Scientist: The target is rubredoxin from Pandoraea: MTTTLDTPTEFKSWICLICGWIYNEAEGAPDDGLAPGTRWADVPADWRCPECDVSKEDFALSEF

The starting antibody Fv, numbered sequentially along each chain, is: VH: EVQLVESGGGLVQPGGSLRLSCAASGFTSDGDAIHWVRQAPGKGLEWVASIVFSDGDTSYADSVKGRFTISADTSKNTAYLQMNSLRAEDTAVYYCARGKKFYDLDAGIPTFTTLRYWGQGTLVTVSS VL: DIQMTQSPSSLSASVGDRVTITCRASQSIDRFLAWYQQKPGKAPKLLIYSGTSLYSGVPSRFSGSRSGTDFTLTISSLQPEDFATYYCQQNYGLPITFGQGTKVEIK

All structures and binding outcomes here are computed, and none are measured.

In CDR-H3, VH R116 rests against target I18. Is the R116Y mutant expected to keep, gain or lose binding?

Colleague: It likely gains, and becomes the template. The tyrosine touches target I18 and C19, though VH T114 loses a hydrogen bond to the target L17 backbone. An aromatic ring probably suits this nonpolar patch better than a charge.

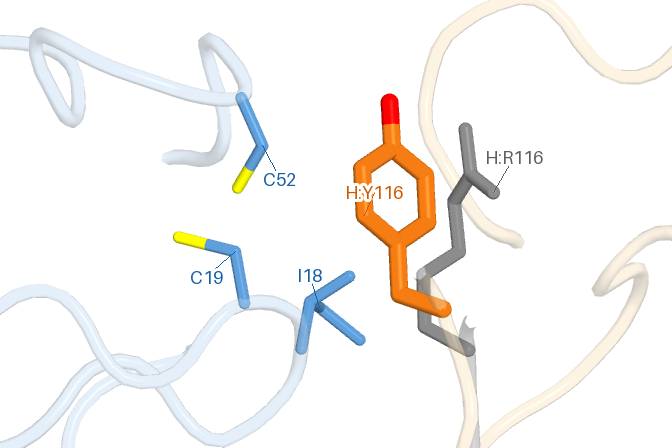
VH R116Y by target I18, C19 and C52, with the old side chain gray, the new one orange and the target blue. The close-ups each come from a single predicted structure, whose polar contacts are dashed; the text counts only contacts that most of the models share.

Scientist: VL Y55, in CDR-L2, lies against target I18 and V54. What would you expect Y55Q to do to binding?

Colleague: Probably weaken it, so the template stands. No reliable pose emerges. Polar glutamine presumably covers those hydrophobic side chains less well.

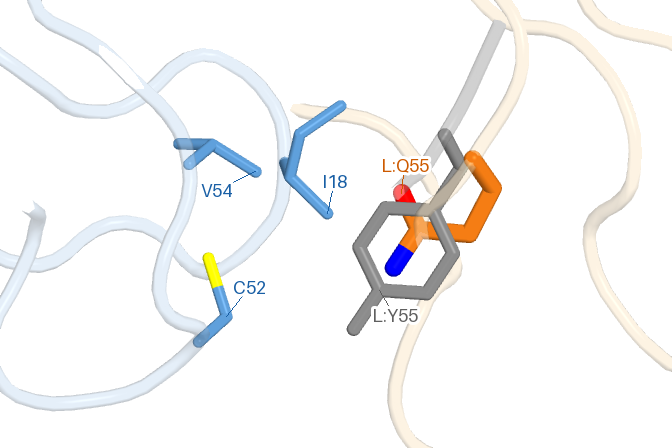
VL Y55Q by target I18, C52 and V54.

Scientist: In CDR-H3, VH D106 grazes target L61, VH T113 contacts target I15 and L17, and VH Y117 touches target C19 and hydrogen-bonds to E51. What do D106W, T113L and Y117K together do to the complex?

Colleague: They are predicted to weaken it greatly, leaving its arrangement uncertain. Losing the tyrosine's contacts could matter, but no single edit can be blamed.

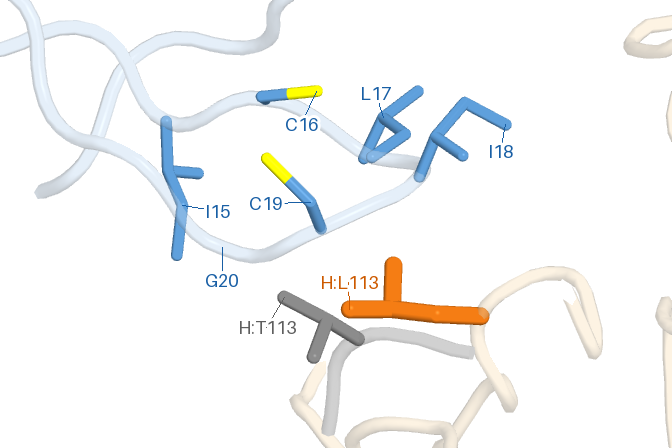
VH T113L by the target stretch from I15 to G20.

Scientist: In the same loop, VH F102 contacts target I15, L17, S62 and F64, VH D104 brushes target A60 and L61, and VH T114 hydrogen-bonds to the backbone of target L17 and I18. Is the F102H, D104Y, T114M mutant a weaker or stronger partner?

Colleague: Far weaker, the predictions suggest, with no dependable pose. Histidine is more polar than phenylalanine and methionine lacks threonine's hydroxyl, but the three effects are inseparable.

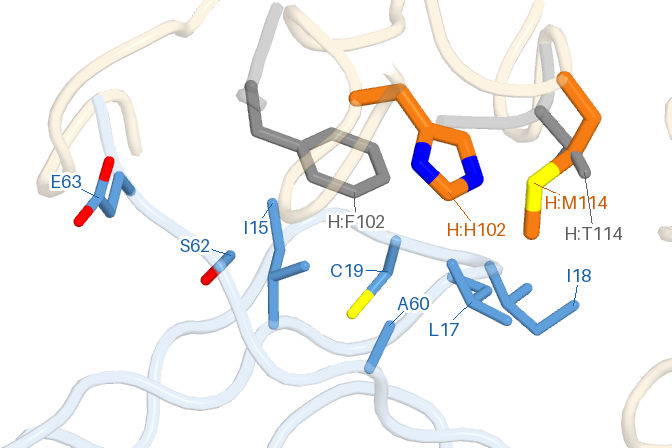
VH F102H and T114M overlaid on the earlier pose, near target I15, L17, I18 and S62.

Scientist: Does VH D104W alone, at that marginal contact with target A60 and L61, reduce affinity?

Colleague: Yes, predicted affinity falls sharply, and the docking becomes uncertain. So light a contact doesn't explain so large a loss.

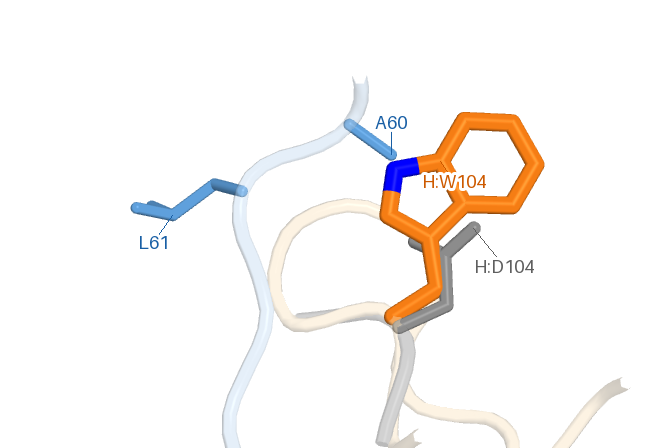
VH D104W by target A60 and L61.

Scientist: VH T113 sits against target I15 and L17. T113I: keep or toss?

Colleague: Keep; predicted binding improves, making this the template. Isoleucine holds both contacts and adds target C19 and G20. VH T114 shifts a hydrogen bond from the target I18 backbone back to L17, while VH K100 leaves target F64 and VH Y116 leaves target C19. Isoleucine branches like threonine but offers more hydrocarbon, which likely fills this site better.

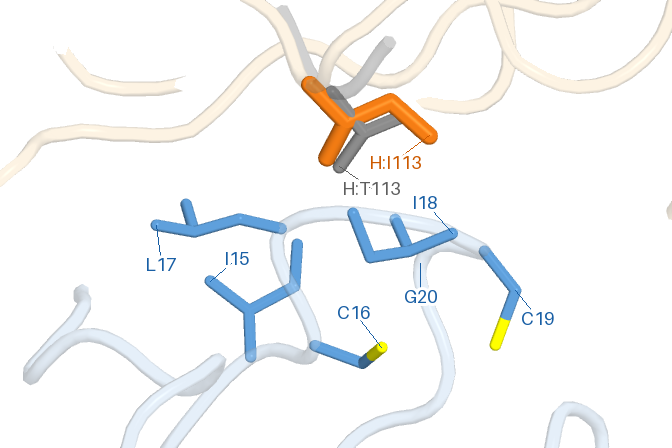
VH T113I by the target stretch from I15 to G20.

Scientist: VH D104 still only skims target A60 and L61. Should D104T keep, gain or lose binding?

Colleague: It is expected to lose heavily, with no settled pose. Threonine is small, so bulk alone seems not to be the trouble.

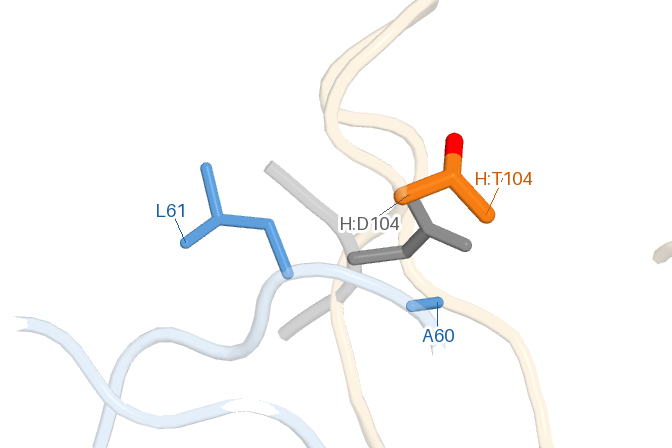
VH D104T by target A60 and L61.

Scientist: VL S53, in CDR-L2, has no lasting target contact. What might S53Y do to binding?

Colleague: Probably weaken it severely. The model cannot place the binder reliably. The ring might crowd the interface edge, but the contacts give no explanation.

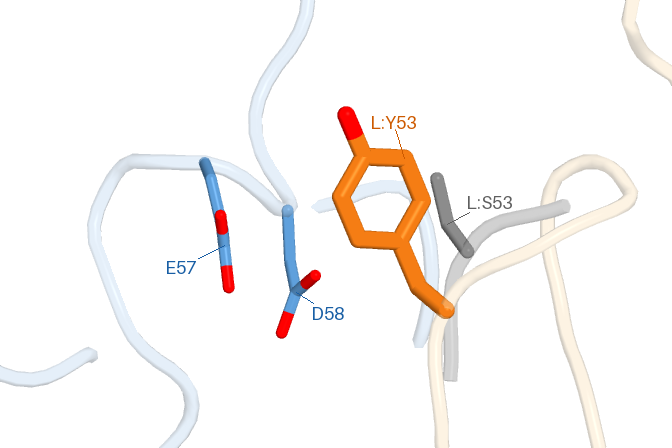
VL S53Y overlaid on the earlier pose, near target E57 and D58.

Scientist: VH Y103, in CDR-H3, lies against target E63 and pairs with its backbone. What does Y103I do to the complex alongside VL S53Y, at the noncontacting serine, and VL Y55Q, over target I18 and V54?

Colleague: The modelled complex is much weaker and its geometry unclear. Both VL edits already scored a predicted loss singly, so this says little about Y103I.

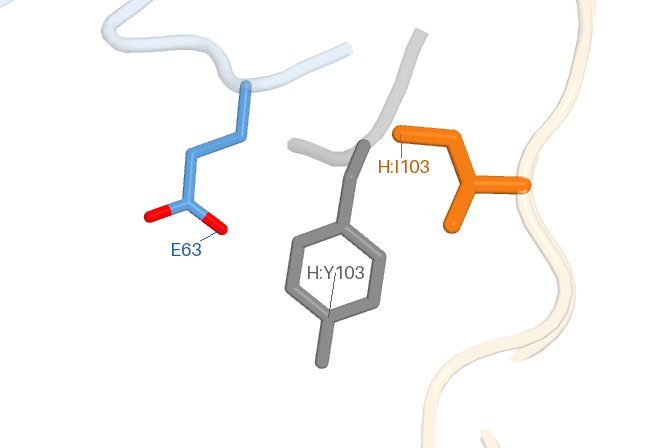
VH Y103I overlaid on the earlier pose, beside target E63.

Scientist: VH K101, in CDR-H3, just reaches target F64. Is K101Y a weaker or stronger partner?

Colleague: Much weaker in the prediction, without a trustworthy pose. The lysine's charge may complement this acidic target or support the loop; its contacts don't say.

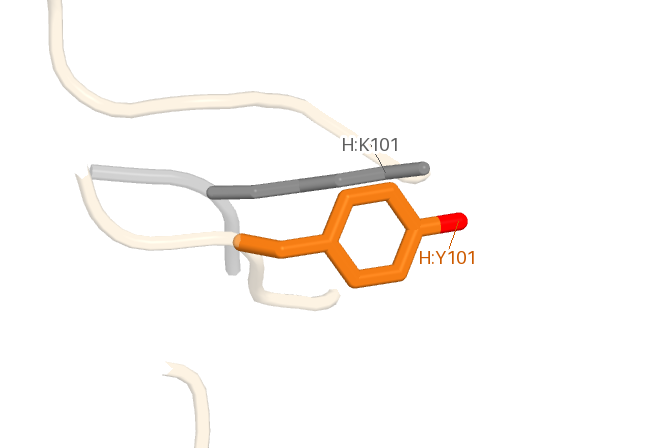
VH K101Y, with no target residue close enough to draw.

Scientist: Does VH D104M, again at the fringe of target A60 and L61, reduce affinity?

Colleague: Yes, computed affinity drops steeply and no clear pose forms. Aromatic, small polar and flexible replacements all fare poorly, so aspartate may help shape CDR-H3.

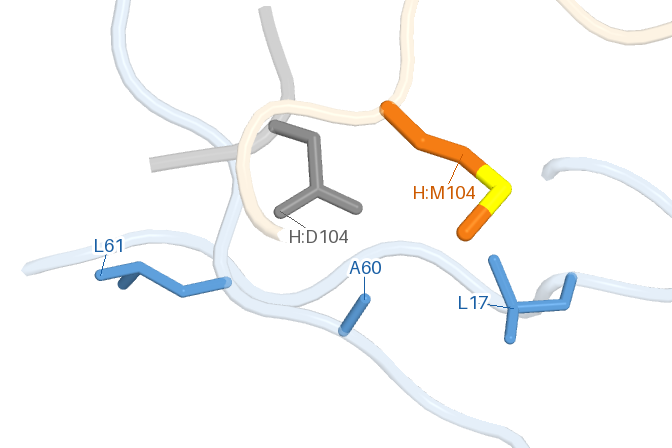
VH D104M near target L17, A60 and L61.

Scientist: VH L105, in CDR-H3, pairs with the target L61 backbone and rests along L61, S62 and E63. L105G: keep or toss?

Colleague: Toss; predicted binding is far worse, and the placement uncertain. Glycine removes the side-chain packing and may loosen the paired backbone.

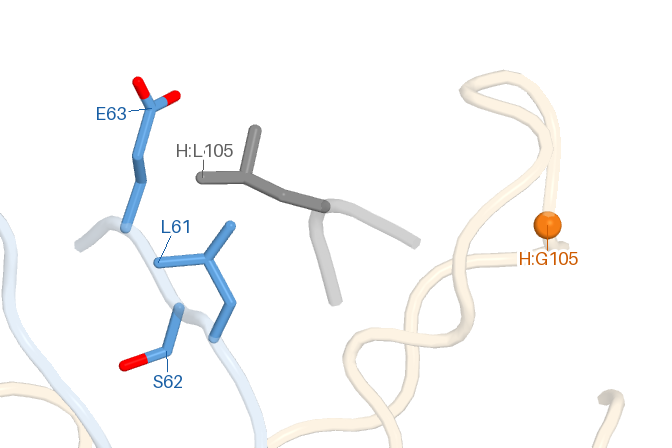
VH L105G overlaid on the earlier pose, along target L61, S62 and E63.

Scientist: With that leucine along target L61 to E63, would VH L105F keep, gain or lose binding?

Colleague: It likely loses a great deal, again without a convincing pose. Hydrophobicity seems insufficient; a rigid ring may not fit.

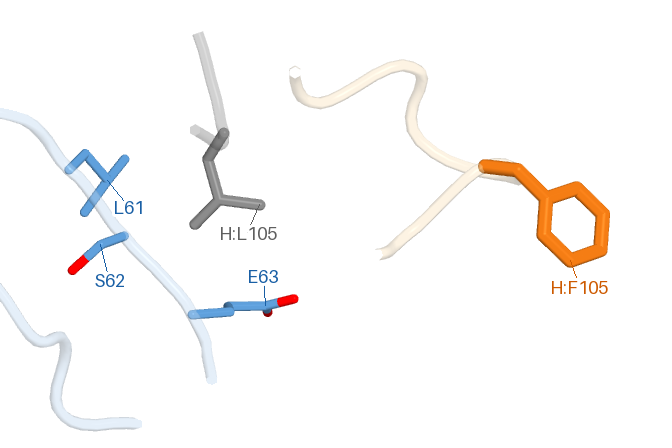
VH L105F overlaid on the earlier pose, along target L61, S62 and E63.

Scientist: VL L54, in CDR-L2, makes no consistent target contact. What would you expect from L54F?

Colleague: Probably little change in binding, so the template stays. The ring reaches target I18 and V54, and a few VH contacts return. However, hydrogen bonds from VH K100 to the target G20 backbone and from VL Y49 to target D58 disappear, perhaps cancelling the gains.

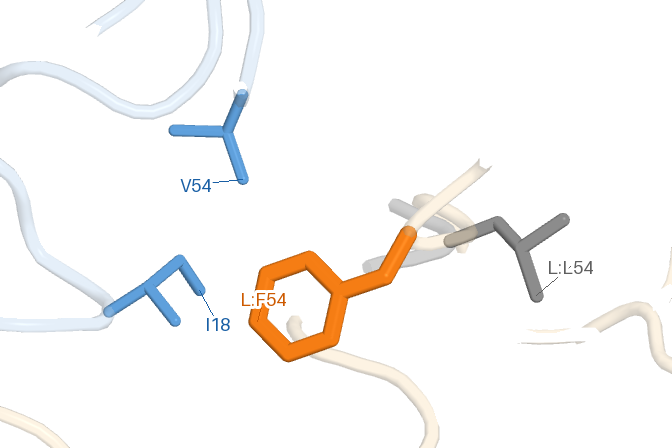
VL L54F by target I18 and V54, with the old binder overlaid on the new pose.

Scientist: What does VH L105M, replacing the leucine against target L61 to E63, do to the complex?

Colleague: Nothing notable to its predicted strength, and leucine stays. Methionine preserves the backbone pairing and packing, though VL Y55 loses target V54. A medium, nonaromatic hydrophobe appears to fit here.

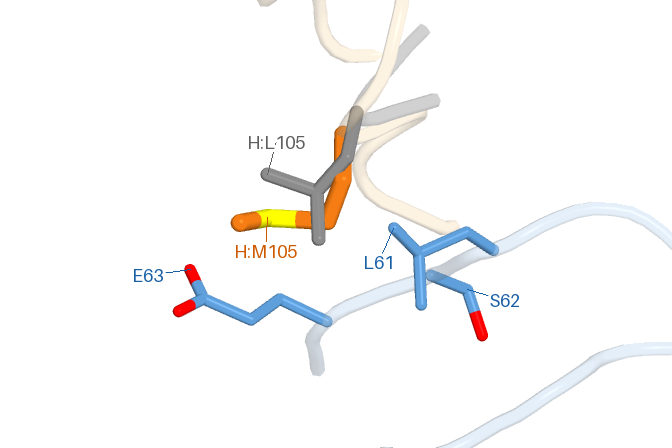
VH L105M along target L61, S62 and E63.

Scientist: VH G31, in CDR-H1, has no stable contact, VH Y103 pairs with target E63, and VH D106 grazes target L61. Is the G31A, Y103I, D106E mutant a weaker or stronger partner?

Colleague: Stronger, by prediction, and it becomes the template. Isoleucine retains the backbone pairing and packing at target E63, while neither the alanine nor the glutamate holds a contact. VH S29 now touches target W21, and VH K100 loses its bond to the target G20 backbone. The loops may sit more favorably, but no edit can take individual credit.

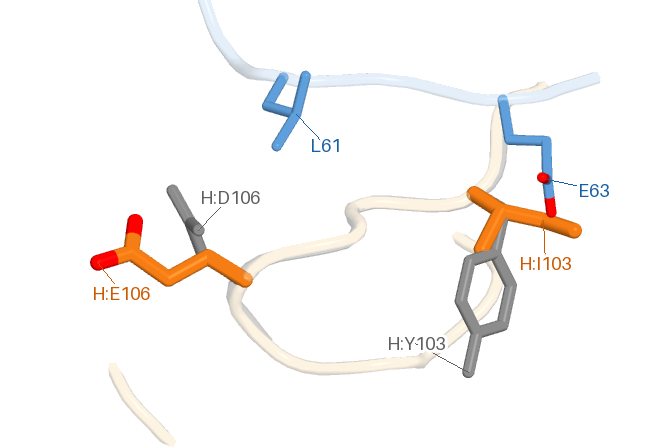
VH Y103I and D106E near target L61 and E63.

Scientist: VL F32, in CDR-L1, and VL S53 lack persistent contacts, while VL Y55 covers target I18 and V54. Do F32Y, S53Y and Y55Q together reduce affinity?

Colleague: Yes, predicted affinity falls substantially. VL Y32 stays out of contact, VL Y53 meets target E57, and VL Q55 only brushes target I18. VH S29 also loses target W21, and VL Y49 loses target L17. Thinner hydrophobic cover may contribute, though the edits are confounded.

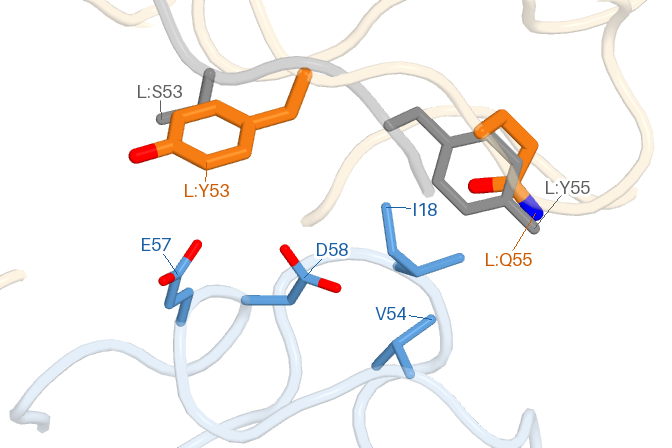
VL Y55Q and S53Y near target I18, V54, E57 and D58.

Scientist: Which design comes out best overall?

Colleague: The one carrying VH G31A, Y103I, D106E, T113I and R116Y, with VL unchanged. It is predicted to bind far better than the start, with moderate confidence in the interface: VH: EVQLVESGGGLVQPGGSLRLSCAASGFTSDADAIHWVRQAPGKGLEWVASIVFSDGDTSYADSVKGRFTISADTSKNTAYLQMNSLRAEDTAVYYCARGKKFIDLEAGIPTFITLYYWGQGTLVTVSS VL: DIQMTQSPSSLSASVGDRVTITCRASQSIDRFLAWYQQKPGKAPKLLIYSGTSLYSGVPSRFSGSRSGTDFTLTISSLQPEDFATYYCQQNYGLPITFGQGTKVEIK

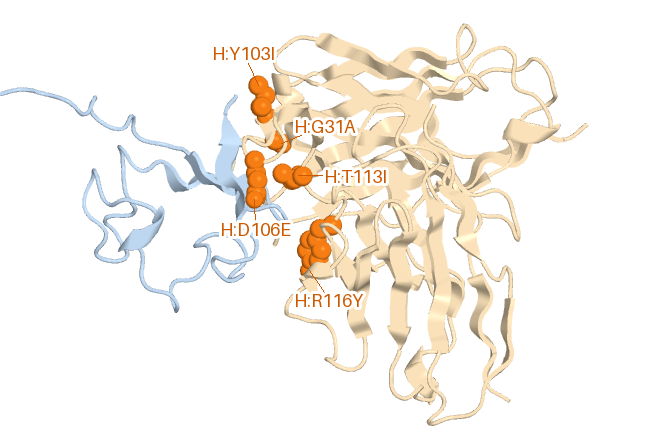
The final complex, with the target pale blue, the binder pale orange and the changed side chains as orange spheres.

Scientist: What does this target want from a binder?

Colleague: The predictions favor hydrophobic cover over target I15, L17, I18 and C19. VH F102 and I113 lie on I15 and L17, VH Y116 and VL Y49 and Y55 surround I18, and VH Y117 meets C19. The single edits support isoleucine at VH 113 and tyrosine at VH 116 and VL 55.

The models also hold CDR-H3 by backbone pairing: VH 103 with target E63, VH 105 with target L61, and VH T114 with target L17. VH 103 accepts tyrosine or, with its companion edits, isoleucine. VH 105 suits leucine or methionine, but not glycine or phenylalanine.

Finally, they favor retaining VH D104, VH K101 and VL S53, and avoiding glutamine at VL 55. A residue with little target contact is not necessarily free to change.